# Binder edits against LYR motif-containing protein 2

The target was LYR motif-containing protein 2 from Zygoptera.

Target sequence: MAGKITPTLSLKQFMMRKQVLGLYRSILRTIREVPGEKNKKELKDWVRADFRSNMHVIDENAVKVLLQHGKTFQEELRRSLSMSR

Starting minibinder sequence: EEEEEEEEELDEEPEDETPEERIARLERRIAKYEKKIKRTKKKIKKLEAEIAAAKSSGSSSRKIRGLRLAIAILKKFVGANSDLIALLEKKLQ

In silico complex, binder last:
Amino acid sequence: MAGKITPTLSLKQFMMRKQVLGLYRSILRTIREVPGEKNKKELKDWVRADFRSNMHVIDENAVKVLLQHGKTFQEELRRSLSMSR
Amino acid sequence: EEEEEEEEELDEEPEDETPEERIARLERRIAKYEKKIKRTKKKIKKLEAEIAAAKSSGSSSRKIRGLRLAIAILKKFVGANSDLIALLEKKLQ
């Protein structure tokens, strides 16, 4: 993380940001399951670019949107991976 | 991983920002998300075409499931970016 924490980032905002970072790492891990090295690379690049544009987000409502989508995404992925065995 | 080395601007409202500057800033952020959505939808269309071709050629179910997973990932990012646009548009009110 290369950003500065200023002026007063609450503990709640800091912890929510850590949750968003964890979500992006989980998504990158799941991309390993995608066939085709070209498709994997494009998805990884897309996810990294999305993370870069969102890593400075400290607005609580925006963080909640990211977390909500991330939770739904993880649940959907778990189901998809279980069904594709 | 070598991304994220750039100086990053905190997502805070500038204290001396005029109403016109605030509108321009929010509109630029909306435009960035709209561009990401457009690019992502193009990739989704390409992957949907790959699934159709894979089905026609009798490709393995593992390959088709992998393509569906890629589409699901991209659709979730479209949804998240769309909701972020909605938040920014509400701030323009």

All structures and all effects on binding described here were computational predictions, not measurements.

## Candidate 1: E4D, E9Q and R65M

E4D and E9Q in the binder's N-terminal loop, with R65M in its second helix, left predicted affinity essentially unchanged. Neither this candidate nor the starting design could be placed reliably on the target, so there were no contacts to compare. The starting design remained the current lead.

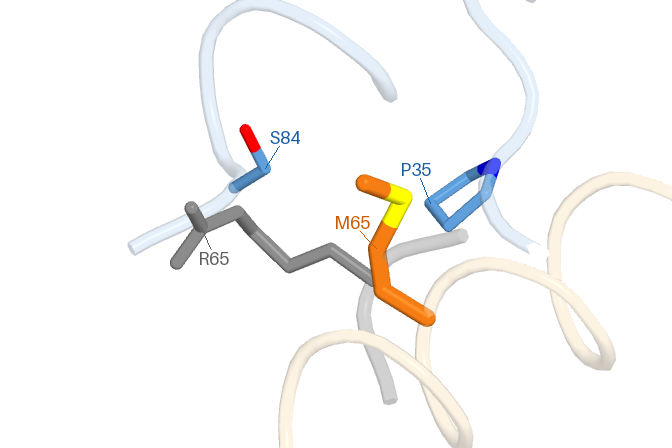
Binder edit R65M near target P35 and S84, with the old side chain in gray, the new one in orange and target residues in blue. Each close-up shows one of several predicted models, with close polar atoms joined by dashes; the description keeps to bonds found in a majority of the models.

## Candidate 2: E4H, Y33F and K43I

With E4H in the loop and Y33F and K43I in the first helix, predicted affinity decreased. The edits removed two charges and a hydroxyl group, but the binding mode was still unresolved and offered no explanation.

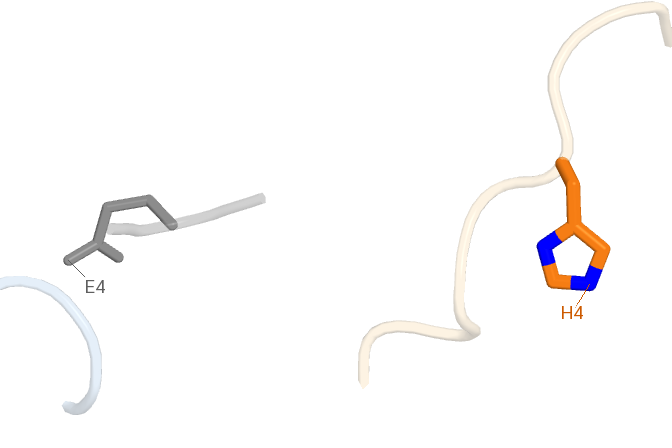
Binder edit E4H, with the old binder overlaid on the new pose and no target residue close enough to show.

## Candidate 3: R65S

R65S alone made no appreciable difference to the modelled interface. Exchanging a long, charged side chain for a small polar one left the binder's placement uncertain.

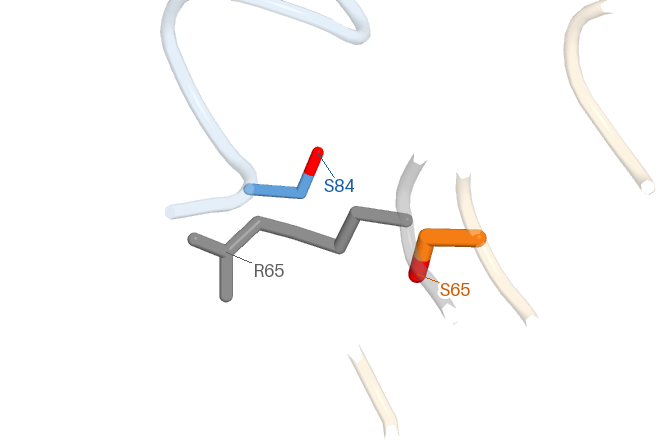
Binder edit R65S with target S84.

## Candidate 4: E6D, R65K and A80L

Predicted affinity decreased when E6D in the loop was combined with R65K and A80L in the second helix. Only A80L added bulk, but without a dependable model of the complex, the loss could not be traced to it.

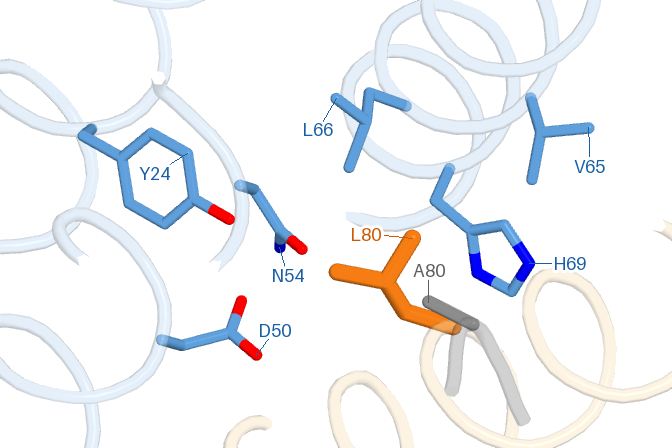
Binder edit A80L among target Y24, D50, N54, V65, L66 and H69.

## Candidate 5: E8S, E9Q and I73V

E8S and E9Q in the loop, together with I73V in the second helix, left predicted affinity about level. Less negative charge and a shorter hydrophobic side chain did not establish a binding mode.

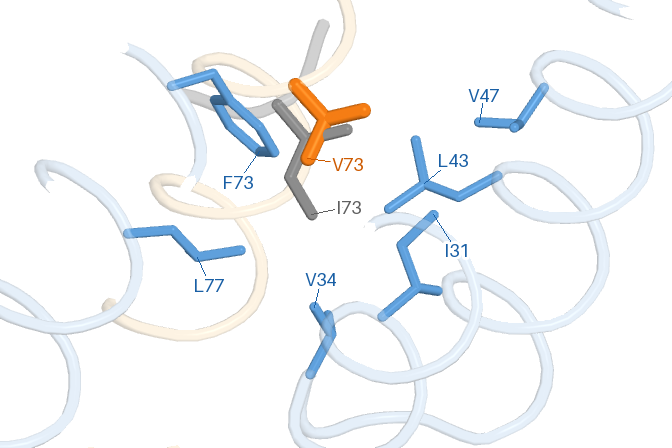
Binder edit I73V among target I31, V34, L43, V47, F73 and L77.

## Candidate 6: K63R, L74A and L84F

The second-helix edits K63R, L74A and L84F decreased predicted affinity. One leucine was shortened and another became aromatic, but the complex remained too uncertain to say which change mattered. The starting design was still the current lead.

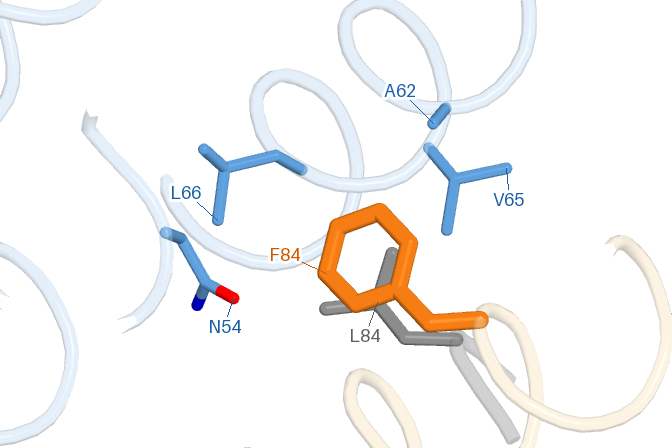
Binder edit L84F near target N54, A62, V65 and L66.

## Candidate 7: A72L

A72L, in the second helix, improved the modelled interface. The binder now had a credible placement, with L72 resting against target F73 and E76. Leucine reaches farther than alanine and probably supplied a hydrophobic anchor against the aromatic ring and the aliphatic part of the glutamate. As the only edit, A72L accounted for the gain, and this candidate became the current lead.

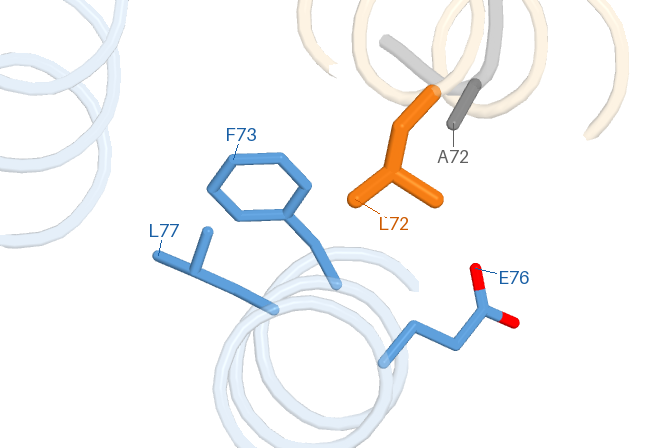
Binder edit A72L with target F73, E76 and L77.

## Candidate 8: K63Y, A70M and I73F

Combining K63Y, A70M and I73F in the second helix greatly increased predicted affinity. Binder I73 had contacted target I27 and F73, whereas the new phenylalanine lay among target L43, W46, V47, D50 and F73. Binder A70 had touched target V34, while M70 extended along target N39, E42 and W46. At position 63, lysine's contact with target P35 gave way to a marginal one between tyrosine and target N39.

The larger side chains at 70 and 73 plausibly covered the hydrophobic surface around target W46 more fully. However, the whole binder also shifted. Its D11 reached target H56 and its R65 hydrogen-bonded to the backbone of target S80, while its L74, K76 and F77 lost contacts with target L43, T72 and W46, respectively. No single edit could be credited, and all three were carried forward.

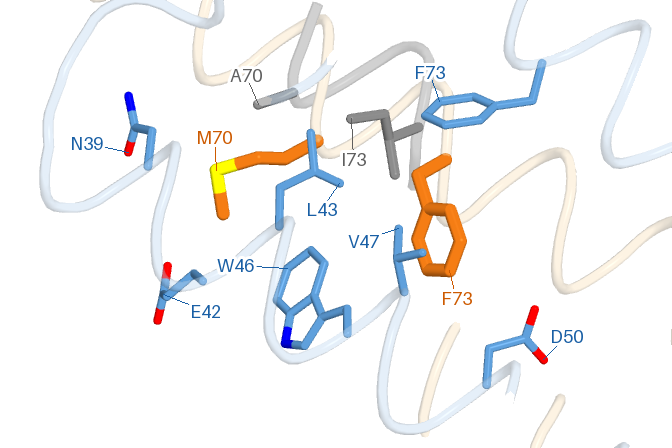
Binder edits I73F and A70M with target N39, E42, L43, W46, V47, D50 and F73.

## Candidate 9: L10M, K76H and D83Y

The modelled interface deteriorated sharply with L10M in the loop and K76H and D83Y in the second helix. In the current lead, binder L10 lay against target H56 and I58, K76 formed a salt bridge with target E76, and D83 touched target V65 and hydrogen-bonded to target H69. After the edits, the binder could no longer be positioned reliably. Disturbing these separate sites together may have caused the loss, but their shares were unknown.

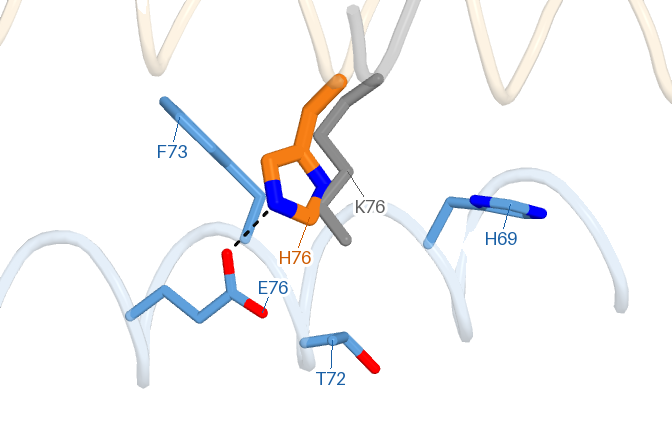
Binder edit K76H near target H69, T72, F73 and E76.

## Candidate 10: E8Y

The single loop edit E8Y decreased predicted affinity. Tyrosine met target M55, where glutamate had made no lasting contact, while binder M70 exchanged target N39 for L43. These changes did not clearly explain the decrease, but they showed that an added contact need not make a better design.

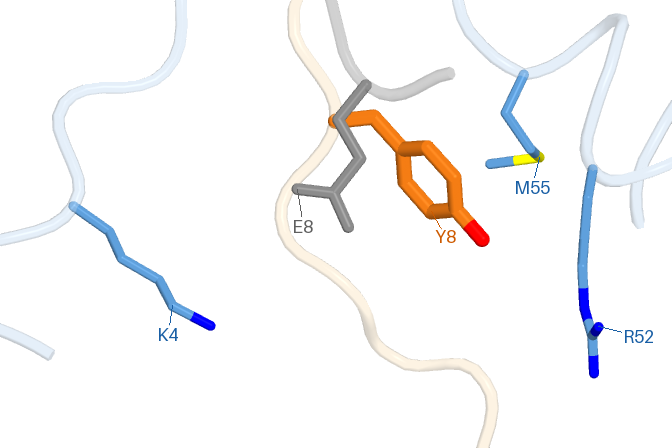
Binder edit E8Y near target K4, R52 and M55.

## Candidate 11: E7R, D11N and E12K

Three loop edits, E7R, D11N and E12K, caused a large decrease in predicted affinity. Binder D11 had held target H56 through hydrogen bonding, including a backbone-to-backbone bond, and E12 had touched target I58. Neither replacement stayed in contact. Position 7 left target S53 and only grazed target H56, which binder L10 also released. The loop had thus lost much of its attachment, possibly because it was much less acidic. This candidate was discarded.

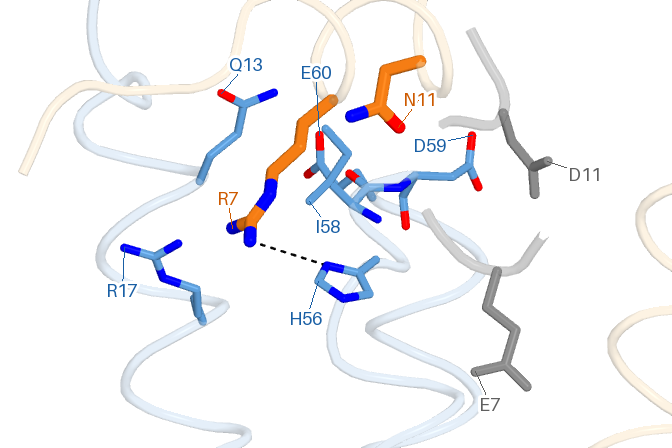
Binder edits D11N and E7R near target Q13, R17, H56, I58, D59 and E60, with the old binder overlaid on the new pose.

## Candidate 12: Y63L and G66F

With Y63L and G66F in the second helix, the modelled interface deteriorated. Leucine lost tyrosine's faint contact with target N39. Binder G66 had only skirted target P35 and N39, whereas F66 pressed against target V34 and N39. Binder M70 meanwhile moved from target N39 to L43. The ring may have crowded a place where the helices approached closely, although its effect was not isolated.

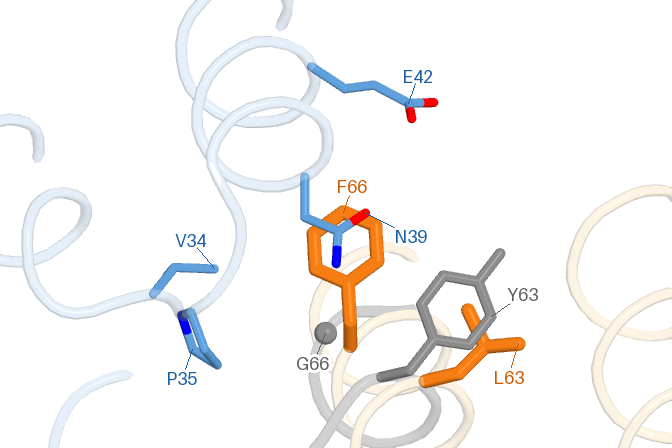
Binder edits G66F and Y63L with target V34, P35, N39 and E42.

## Candidate 13: E7H, G66F and L84I

Predicted affinity decreased steeply for E7H in the loop combined with G66F and L84I in the second helix. Histidine lost the contact with target S53. Binder F66 lay against target N39 and E42, and M70 again lost N39, consistent with competition for space. Binder I84 kept leucine's partners, target A62, V65 and L66, but nearby binder L87 lost A62, perhaps reflecting isoleucine's different branching. Candidate 8 remained the current lead.

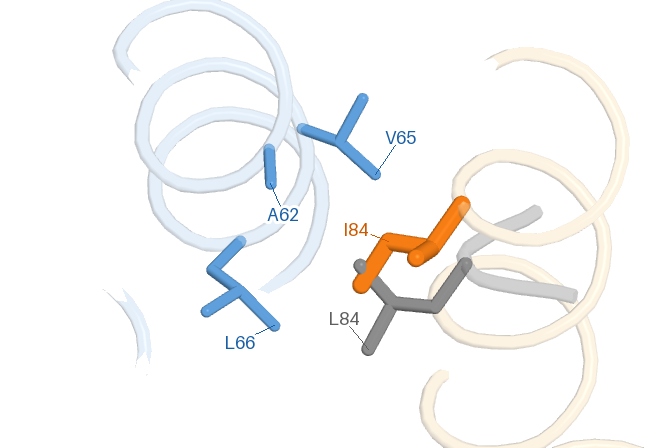
Binder edit L84I with target A62, V65 and L66.

## Candidate 14: R65L and G79L

R65L and G79L, both in the second helix, increased predicted affinity. Binder R65 had hydrogen-bonded to target S84 and the backbone of S80. Leucine instead lay against target P35, a nonpolar contact that may have been worth more than hydrogen bonds competing with water. Position 79 only brushed target H69 before and after, although replacing glycine could have steadied the helix. Both edits entered the current lead.

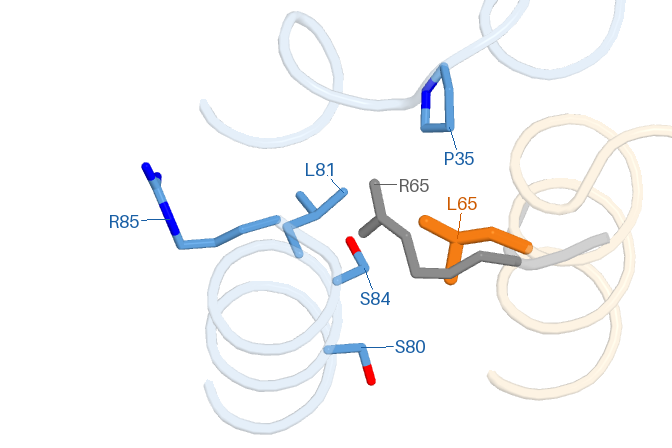
Binder edit R65L near target P35, S80, L81, S84 and R85.

## Candidate 15: L79H

L79H left the modelled interface about the same. Histidine, like leucine, stayed at the fringe of target H69, suggesting that this position did not need an aliphatic side chain. The current lead kept L79.

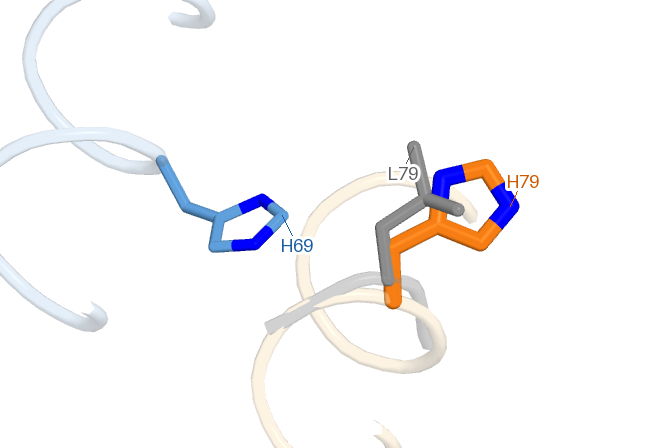
Binder edit L79H with target H69.

## Candidate 16: E8I, R62E and K76S

The modelled interface improved with E8I in the loop and R62E and K76S in the second helix. Unlike the glutamate before it, binder I8 settled against target M55 and H56, and neighbouring E9 gained a backbone hydrogen bond to H56. Isoleucine may have seated the loop in a way that the bulkier tyrosine had not, although the edit was not tested alone.

Binder position 62 kept its contact with target P35 despite the charge reversal. Binder S76 still touched target F73 but gave up the salt bridge to target E76, which was evidently dispensable in this combination. This candidate became the current lead.

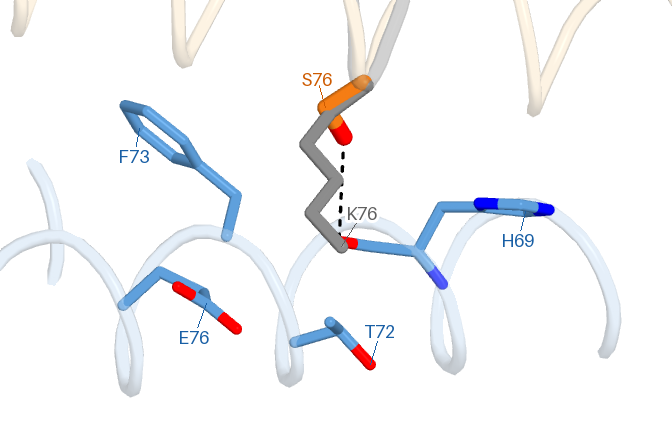
Binder edit K76S near target H69, T72, F73 and E76.

## Candidate 17: I8E, L65R and M70A

Restoring three starting residues through I8E, L65R and M70A markedly decreased predicted affinity. Binder E8 kept only a slight contact with target M55, and E9 lost its bond to target H56. Binder R65 left target P35 and again hydrogen-bonded to target S80 and S84. Binder A70 reached target W46 but not N39 or E42. The result supported the three larger or more hydrophobic contacts as a group, without separating their contributions.

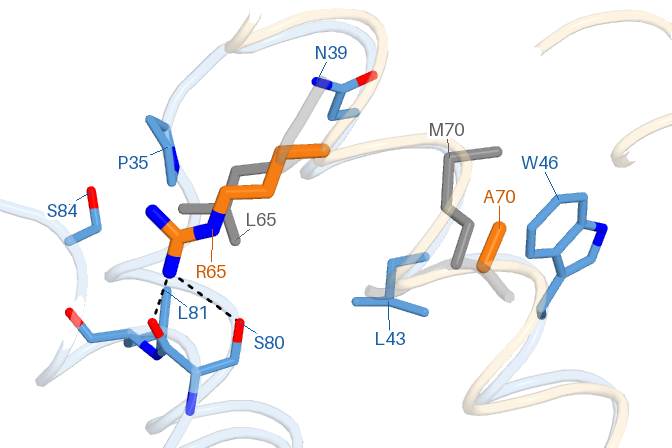
Binder edits L65R and M70A with target P35, N39, L43, W46, S80, L81 and S84.

## Candidate 18: E7D, L72V and L84F

E7D in the loop, with L72V and L84F in the second helix, decreased predicted affinity. Binder V72 touched only target F73, whereas leucine had also reached target E76 and L77, consistent with a need for length here. Binder F84 kept the same partners as leucine, and D7 lost a marginal contact with target H56. Elsewhere, binder E9 and K36 lost hydrogen bonds to target H56 and S53, and binder L69 left target L81. None of these edits was retained.

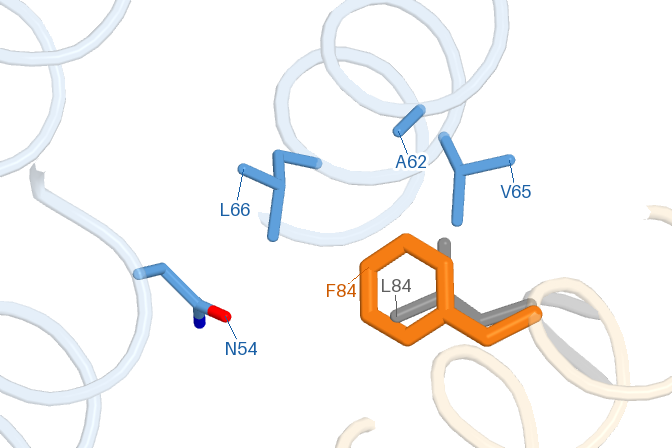
Binder edit L84F with target N54, A62, V65 and L66.

## Candidate 19: E5M and E62R

Predicted affinity was little changed by E5M in the loop and E62R in the second helix. Binder position 5, previously unengaged, now skimmed target R17 and M55, while binder S76 lost target F73. Arginine at 62 contacted target P35 just as glutamate had, suggesting that the charge there mattered little. The current lead stood.

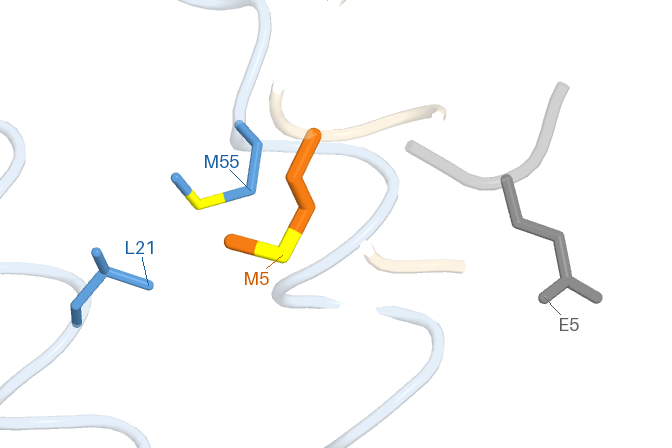
Binder edit E5M near target L21 and M55, with the old binder overlaid on the new pose.

## The final design and what the predictions favored

Candidate 16 was the best overall, with a confidently modelled interface and much higher predicted affinity than the starting design. It carried E8I, R62E, K63Y, R65L, A70M, A72L, I73F, K76S and G79L.

Final sequence: EEEEEEEIELDEEPEDETPEERIARLERRIAKYEKKIKRTKKKIKKLEAEIAAAKSSGSSSEYILGLRLMILFLKSFVLANSDLIALLEKKLQ

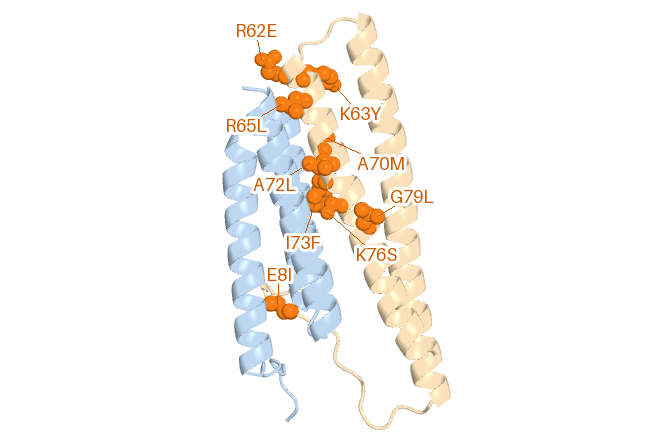
The final complex, with the target in pale blue, the binder in pale orange and side chains that differ from the start as orange spheres.

The predictions favored a binder helix with substantial hydrophobic side chains at its centre. Binder L72 against target F73, E76 and L77 had the most direct support. Introduced alongside other edits, binder F73 covered the patch around target L43, W46 and V47, M70 stretched from target N39 to W46, and L65 met target P35. Binder L69 added contacts with target V34, L77 and L81.

Farther along, the favored design kept binder L84 against target A62, V65 and L66, D83 hydrogen-bonded to target H69, and K91 in a salt bridge with target D59. Its loop formed a second attachment around target H56, using nonpolar I8 and L10 and backbone hydrogen bonds from E9 and D11. Binder positions 62 and 79 appeared tolerant, and 76 did not require a salt bridge.

The predictions disfavored tyrosine at binder position 8. They also went against combinations that put phenylalanine at 66, shortened 70 or 72, replaced L84, or stripped negative charge from positions 7, 11 and 12 together.